Client: What is the target?

Consultant: It is a putative lactose-specific phosphotransferase enzyme IIA component from Olsenella, possibly just one domain. The site is a mostly helical surface next to its N-terminus.

Client: The target sequence is: MDEESVQTSFEIIAMSGEARSKAYEALGSAKEGDFEVASSLLGEAQSALDKAHNIQTSLITRAARGESMTLDILLVHSQDHLMTSILALELIQELMELYRLRAEDRKETA

The starting minibinder, our first template, is: MSKRELLKRLAEKALRYAKRKGETELEKVAESIIVVLDGDFEVIEDFDEQEKKYIELLKKFSLDELFDTVLVILVSYPEIWKEV

Modelled complex:
């Protein structure tokens, strides 16, 4: 295994995991009705995910320049973390909207 | 046997293989995983900067993410299974 590939893979996995973890914290706040905190946490999650995506973009740019980079199973595995975290954030945003609408309904019936 | 205990045994096997074969980068990765599993970060003072970076990143991994990483290593280096 190659030092650069390992570090890149670990960075993508770690930042994708941070994004997903923060997004679940945001969902938890939305469930409690704290939508300002939820929105702030989701913004932090998106920022972490953008960093992971920028790392992937760097790999593509280097490959386009003809720079040799070992494509190994660990690097491929890191892409699964990135893609699933992107999907998780998208779904959590929709769930947060449902909790916001539920909170609005509860105000109307109170 | 717990998942953490199995993971540590597999990482130790990877470390022994890496040292025997002169796989320098695998050695750093395996040692970094073991350090994170043990939680004894005082021993890292003499590690090179790359291994310290791996430990910093791996501390953010869940146990499942660490286990999956070791499984990927075993697929990449299948002779580790035979290491005593």
């Amino acid at each position: 295994m190659d030092e650069e590939s390992v570090q890149t893979s670990f960075e993508i996995i770690a930042m994708s995991g941070e994004a997903r973890s923060k997004a679940y914290e945001a969902l938890g706040s939305a469930k409690e009705g704290d939508f300002e905190v939820a929105s702030s946490l989701l913004g932090e999650a998106q920022s972490a995910l953008d960093k992971a995506h920028n790392i992937q973009t760097s790999l593509i740019t280097r490959a386009a320049r003809g720079e040799s980079m070992t494509l190994d199973i660990l690097l491929v595995h890191s892409q699964d973390h990135l893609m699933t975290s992107i999907l998780a954030l998208e779904l959590i945003q929709e769930l947060m909207e449902l909790y916001r609408l539920r909170a609005e309904d509860r105000k109307e019936t109170a | 046997m717990s998942k953490r205990e199995l993971l540590k045994r597999l990482a130790e096997k990877a470390l022994r293989y890496a040292k025997r074969k002169g796989e320098t980068e695998l050695e750093k990765v395996a040692e970094s995983i073991i350090v994170v599993l043990d939680g004894d970060f005082e021993v890292i003072e003499d590690f090179d900067e790359q291994e310290k970076k791996y430990i910093e990143l791996l501390k953010k991994f869940s146990l499942d993410e660490l286990f999956d990483t070791v499984l990927v290593i075993l697929v990449s280096y299948p002779e580790i299974w035979k290491e005593v």

Where do they meet?

Consultant: Around the target's M1, E3, Q7, F10 and I13, extending to R20, I73, L74 and H77. All structures and binding effects here are computed, not measured.

Client: Binder L26 rests against target M1. What does L26E do to predicted affinity?

Consultant: Reduces it sharply. The glutamate hydrogen-bonds to M1's backbone, but binder Y77 loses its own bond there and binder V29 leaves M1. A charge probably suits this greasy spot poorly.

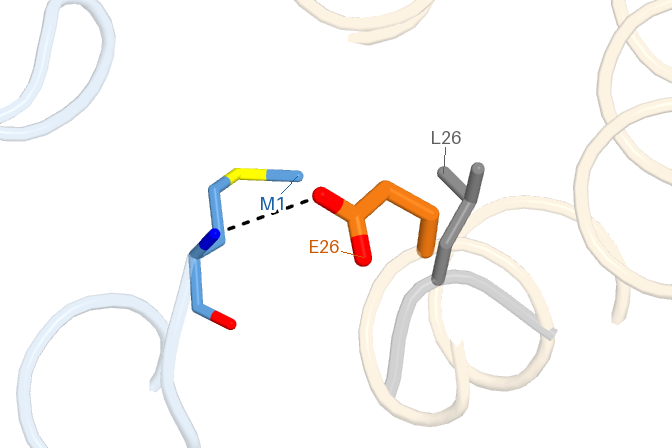
L26E beside target M1, with the old side chain gray, the new one orange and target residues blue. Throughout, dashed lines are the polar contacts of just the one model drawn; the text counts only contacts that most of the models share.

Client: Take L26Y, K53Q and S76P. Besides that leucine on target M1, the lysine grazes target Q7 and E11, and the serine I73. Is this mutant predicted to bind less well than the template?

Consultant: Yes, it is predicted to bind far less well, with no reliable placement on the target. Proline may disrupt its helix, but any of the mutations could be responsible.

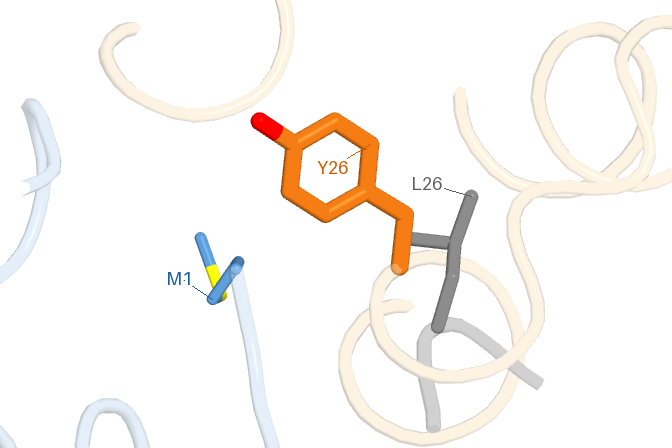
L26Y with target M1.

Client: Binder E25 lies against target M1, D2 and E3, V72 against I73, L74 and H77, and V75 just reaches I73. Is the target expected to be bound less tightly after E25Q, V72P and V75I?

Consultant: Yes, much less tightly in the prediction. The new residues keep those neighbors, but binder T69 leaves target F10. A helical proline may outweigh any relief from removing charge near target E3.

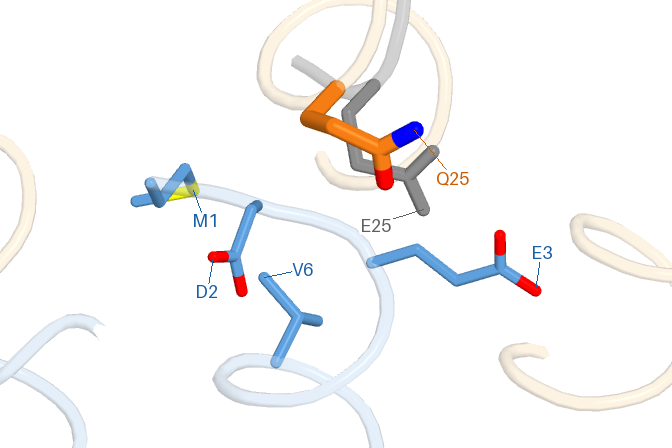
E25Q with target M1, D2, E3 and V6.

Client: That same E25 puts its negative charge close to target E3. What does E25T alone do to computed affinity?

Consultant: Raises it, and this mutant becomes the template. Threonine hydrogen-bonds to target M1's backbone, and binder K28 gains a salt bridge with E3. Removing the repulsion plausibly helps, as may the new bonds.

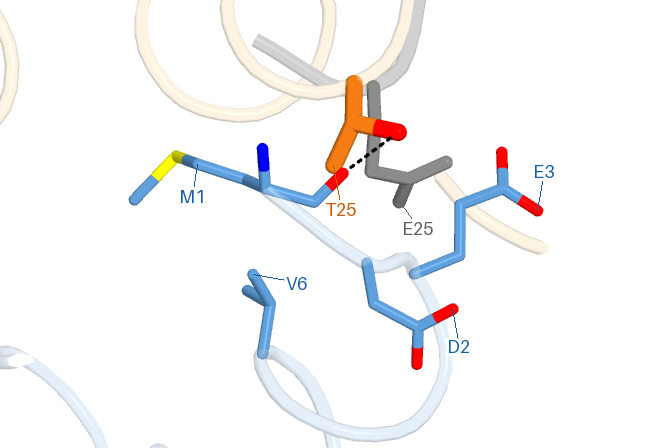
E25T with target M1, D2, E3 and V6.

Client: Binder L57 covers target F10 and E11, L58 also meets F10, and Y77 bonds to M1's backbone. Are L57E, L58F and Y77E expected to weaken binding?

Consultant: Yes, a large loss is expected, and no dependable complex emerges. Adding acids beside hydrophobic groups on an already acidic surface is a likely cause, though the phenylalanine may also crowd.

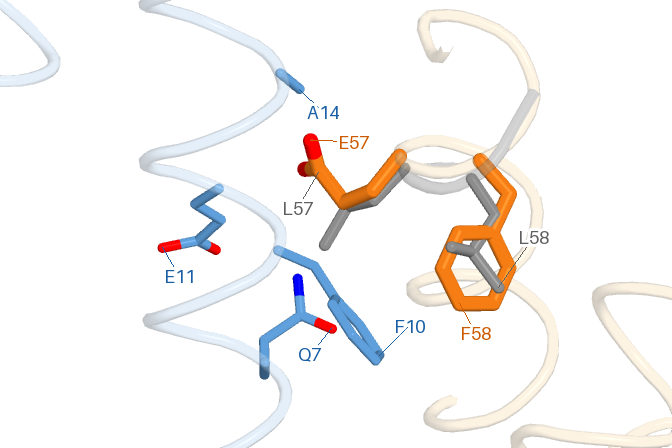
L57E and L58F with target Q7, F10, E11 and A14.

Client: Binder Q50 touches target E3 and hydrogen-bonds to Q7. Is the modelled grip looser after Q50R?

Consultant: No, it is predicted to be about equally tight, so the template stays. Arginine keeps both contacts and forms a salt bridge with E3. That may add little because binder K28 already pairs with E3 in the template.

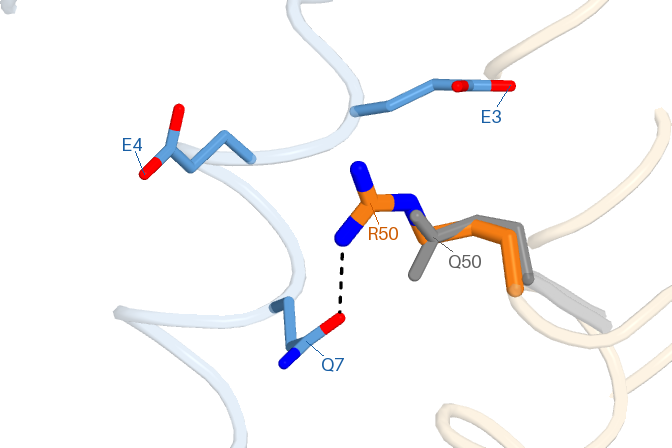
Q50R with target E3, E4 and Q7.

Client: Now combine Q50R with F61M and T69V. Binder F61 spans target F10, I13 and A14, and T69 touches F10. What happens to modelled affinity?

Consultant: It hardly moves. Methionine keeps F10 and I13 but loses A14, while valine reaches both F10 and target L74. The changes may offset each other, or each may be tolerated.

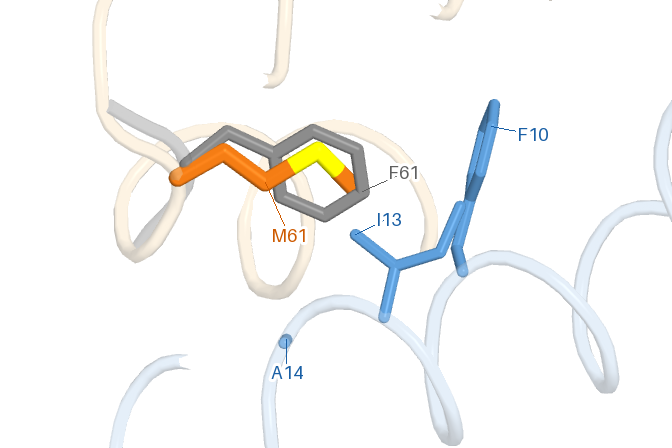
F61M with target F10, I13 and A14.

Client: Binder Y54 bonds to target E3's backbone and lies across V6, Q7 and F10. L58 meets F10, and V72 the I73 patch. Is poorer binding predicted for Y54L, L58Y and V72M?

Consultant: Yes, it is predicted to be far poorer, and the docking becomes uncertain. Leucine cannot make tyrosine's hydrogen bond, and the larger residues may not fit, but these effects cannot be separated.

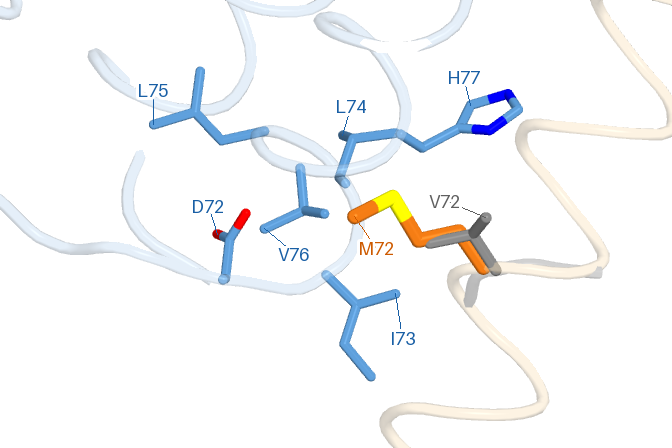
V72M, laid onto the template's pose, with target I73, L74 and H77.

Client: Binder V75 leans on target I73. Does V75A loosen the computed hold?

Consultant: No, the predicted hold is about the same. Alanine only brushes I73, which suggests that this contact contributes little.

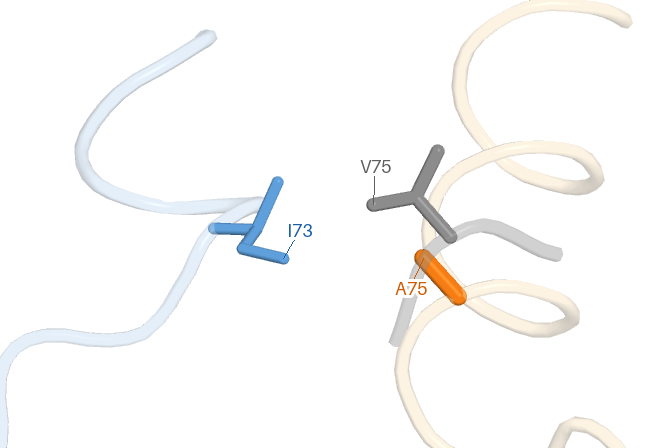
V75A with target I73.

Client: Binder T25 bonds to target M1's backbone, F61 covers F10, I13 and A14, and D68 touches H77. What do T25I, F61L and D68E do to predicted affinity?

Consultant: They lower it greatly. Isoleucine lacks the hydrogen bond, leucine misses F10, and glutamate scarcely reaches H77. Binder T69 also leaves F10, so thinner coverage of that ring may contribute.

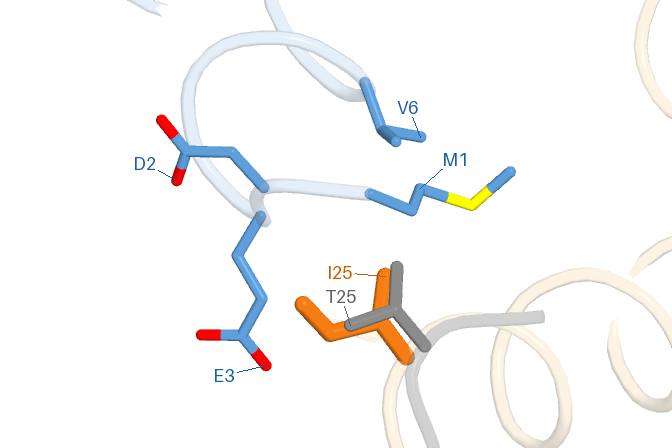
T25I with target M1, D2, E3 and V6.

Client: Binder K53 touches target Q7, Y54 spans E3 to F10, and V72 sits on I73, L74 and H77. Is the mutant with K53E, Y54D and V72F expected to bind less well?

Consultant: Yes, it is predicted to bind much less well. Glutamate hydrogen-bonds to Q7, but aspartate retains only F10 and phenylalanine loses L74. Giving up the tyrosine's broad contact while adding negative charge seems a likely cause.

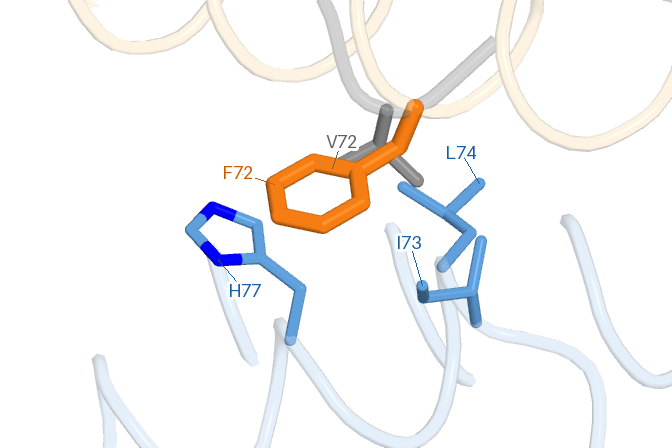
V72F with target I73, L74 and H77.

Client: Binder L58 and F61 both press on target F10, while S76 skims I73. Is the target predicted to be held less tightly after L58A, F61M and S76Q?

Consultant: Yes, less tightly in the model, though the drop is smaller than the previous mutant's. Alanine makes no lasting contact, methionine loses target A14, and glutamine only grazes the surface. F61M was tolerated in another combination, so suspicion falls on L58A, without proof.

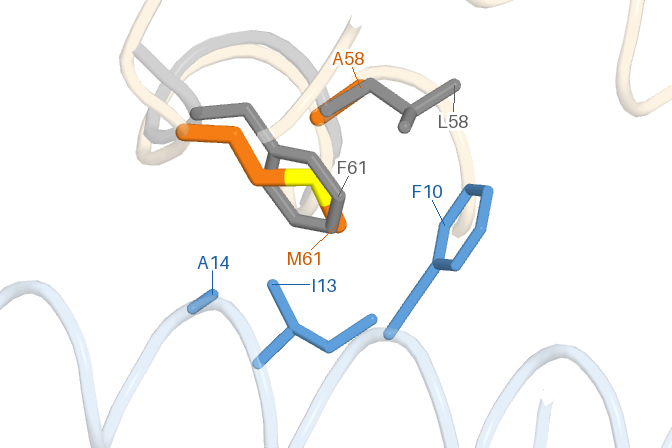
F61M and L58A with target F10, I13 and A14.

Client: Binder L57 meets target F10 and E11, D68 meets H77, and V72 the I73 patch. What do L57I, D68S and V72I do to computed affinity?

Consultant: They cut it steeply. Both isoleucines keep the old partners and serine hydrogen-bonds to H77, while binder V75 slips off I73. Those contacts do not explain so large a loss.

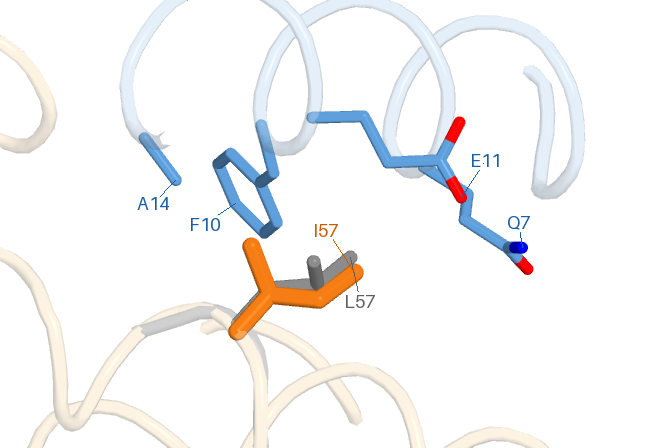
L57I with target Q7, F10, E11 and A14.

Client: Binder L26 touches target M1, Q50 touches E3 and Q7, and L57 touches F10 and E11. Are L26A, Q50L and L57N expected to weaken binding?

Consultant: Yes, predicted binding is far weaker, with no convincing bound arrangement. Replacing both leucines probably strips hydrophobic cover from M1 and F10, though no mutation is isolated here.

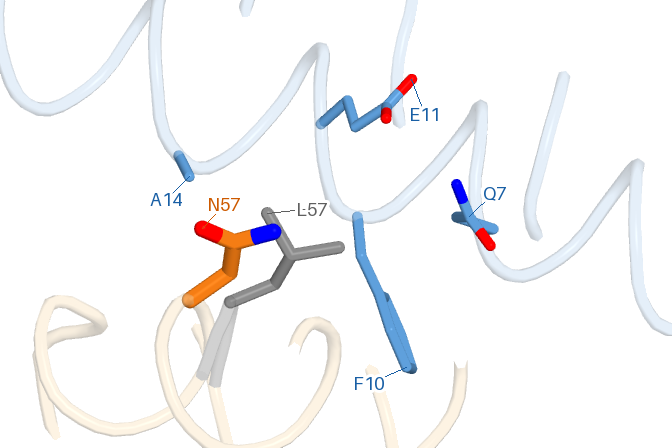
L57N, laid onto the template's pose, with target Q7, F10, E11 and A14.

Client: Binder Y54 and Y77 bond to the backbone of target E3 and M1, respectively. E65 pairs with target R20 and touches I13 and H81. Will Y54V, E65P and Y77W loosen modelled binding?

Consultant: Yes, severely, by the prediction, and the binder has no trustworthy position. The tyrosine hydroxyls and the acid all disappear together, so several polar anchors may be lost at once.

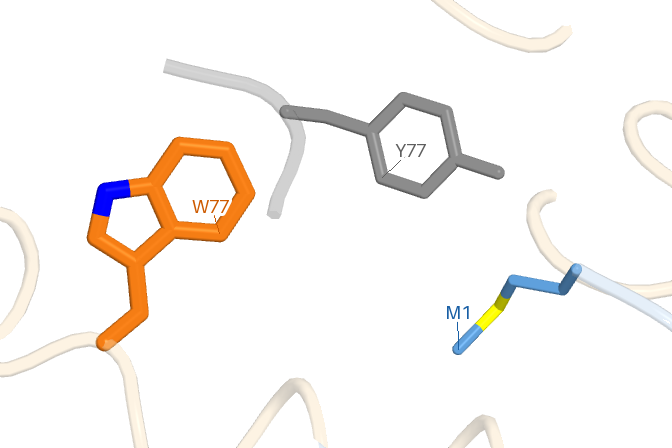
Y77W, laid onto the template's pose, with target M1.

Client: Binder T25 bonds to target M1, Q50 bonds to Q7, and K60 rests on A14. What do T25I, Q50L and K60R do to modelled affinity?

Consultant: They leave it about where it is. Both hydrogen bonds go, as does binder K28's bridge to target E3, but arginine gains a salt bridge with target E18. That may compensate, or the lost bonds may matter less than keeping an acid away from E3.

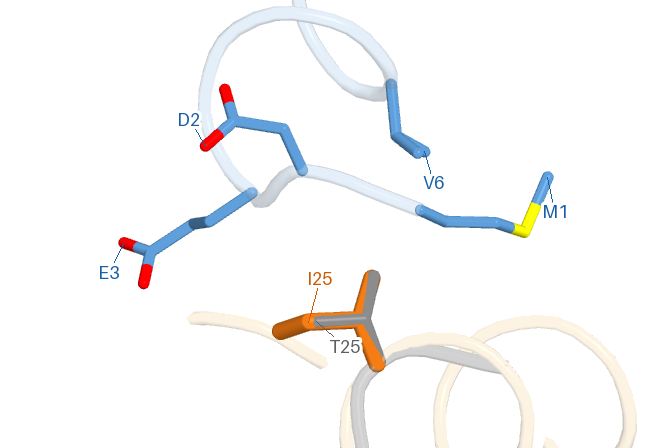
T25I with target M1, D2, E3 and V6.

Client: Consider Q50R, E65D and S76Q. The glutamine touches target E3 and Q7, the glutamate I13, R20 and H81, and the serine faintly I73. Is this mutant predicted to bind less well than the template?

Consultant: No, it is predicted to bind better, and it becomes the template. Arginine bridges to E3, aspartate keeps R20 and H81 but leaves I13, and glutamine brushes target M1, D72 and I73. Q50R alone changed little, so the gain may come from the other mutations or from the combination.

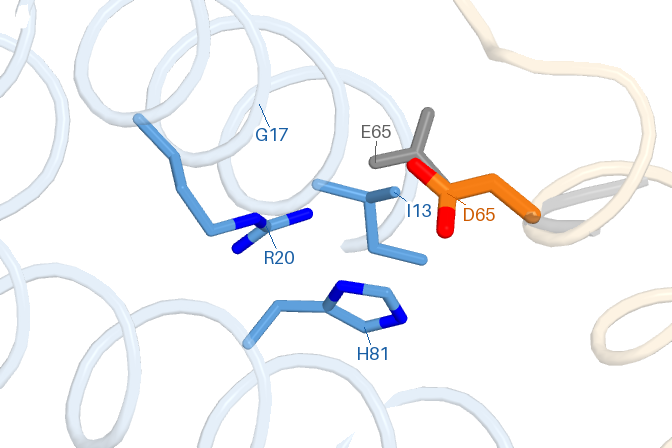
E65D with target I13, G17, R20 and H81.

Client: In this template, binder V75 still touches target I73. Is computed binding less tight after V75A?

Consultant: No, it is again predicted to be comparable, so valine stays. Alanine largely withdraws from I73, while binder Q76 settles against target D72. This position seems to bear little load.

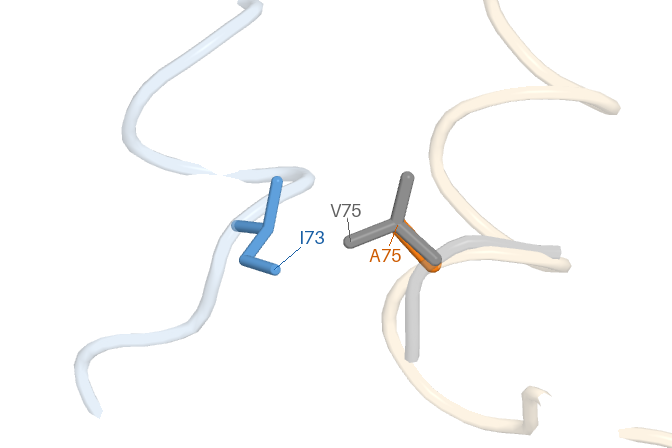
V75A with target I73.

Client: Which design comes out best overall?

Consultant: The one carrying E25T, Q50R, E65D and S76Q. It is predicted to bind far better than the start, with a confidently modelled interface.

Its sequence is: MSKRELLKRLAEKALRYAKRKGETTLEKVAESIIVVLDGDFEVIEDFDEREKKYIELLKKFSLDDLFDTVLVILVQYPEIWKEV

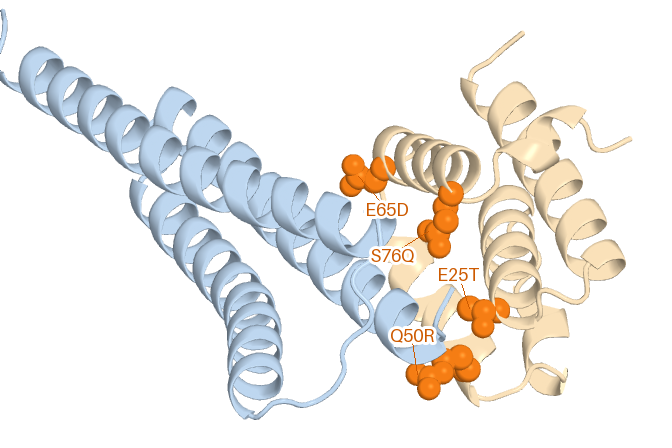
The final complex, with the target pale blue, the binder pale orange and side chains that differ from the start as orange spheres.

Client: So what does this target want from a binder?

Consultant: The predictions favor hydrophobic cover for target F10, supplied by binder V29, Y54, L57, L58 and F61, with methionine tolerated at 61 in one combination. They also favor L26 against target M1, V72 on the I73, L74 and H77 patch, and tyrosines at binder 54 and 77 that can hydrogen-bond to the target's backbone. Most of that evidence comes from combined mutations, so individual contributions remain uncertain.

Around that core, they favor complementary charge: neutral threonine at binder 25, K28 and optionally R50 facing target E3, and an acid at binder 65 facing target R20. Binder 75 can be valine or alanine.

They argue against acids near target M1, E3 or F10, prolines in the contacting helices, and shrinking the side chains around F10. Even conservative swaps fare badly in some combinations, and an extra hydrogen bond or salt bridge does not by itself ensure better predicted binding.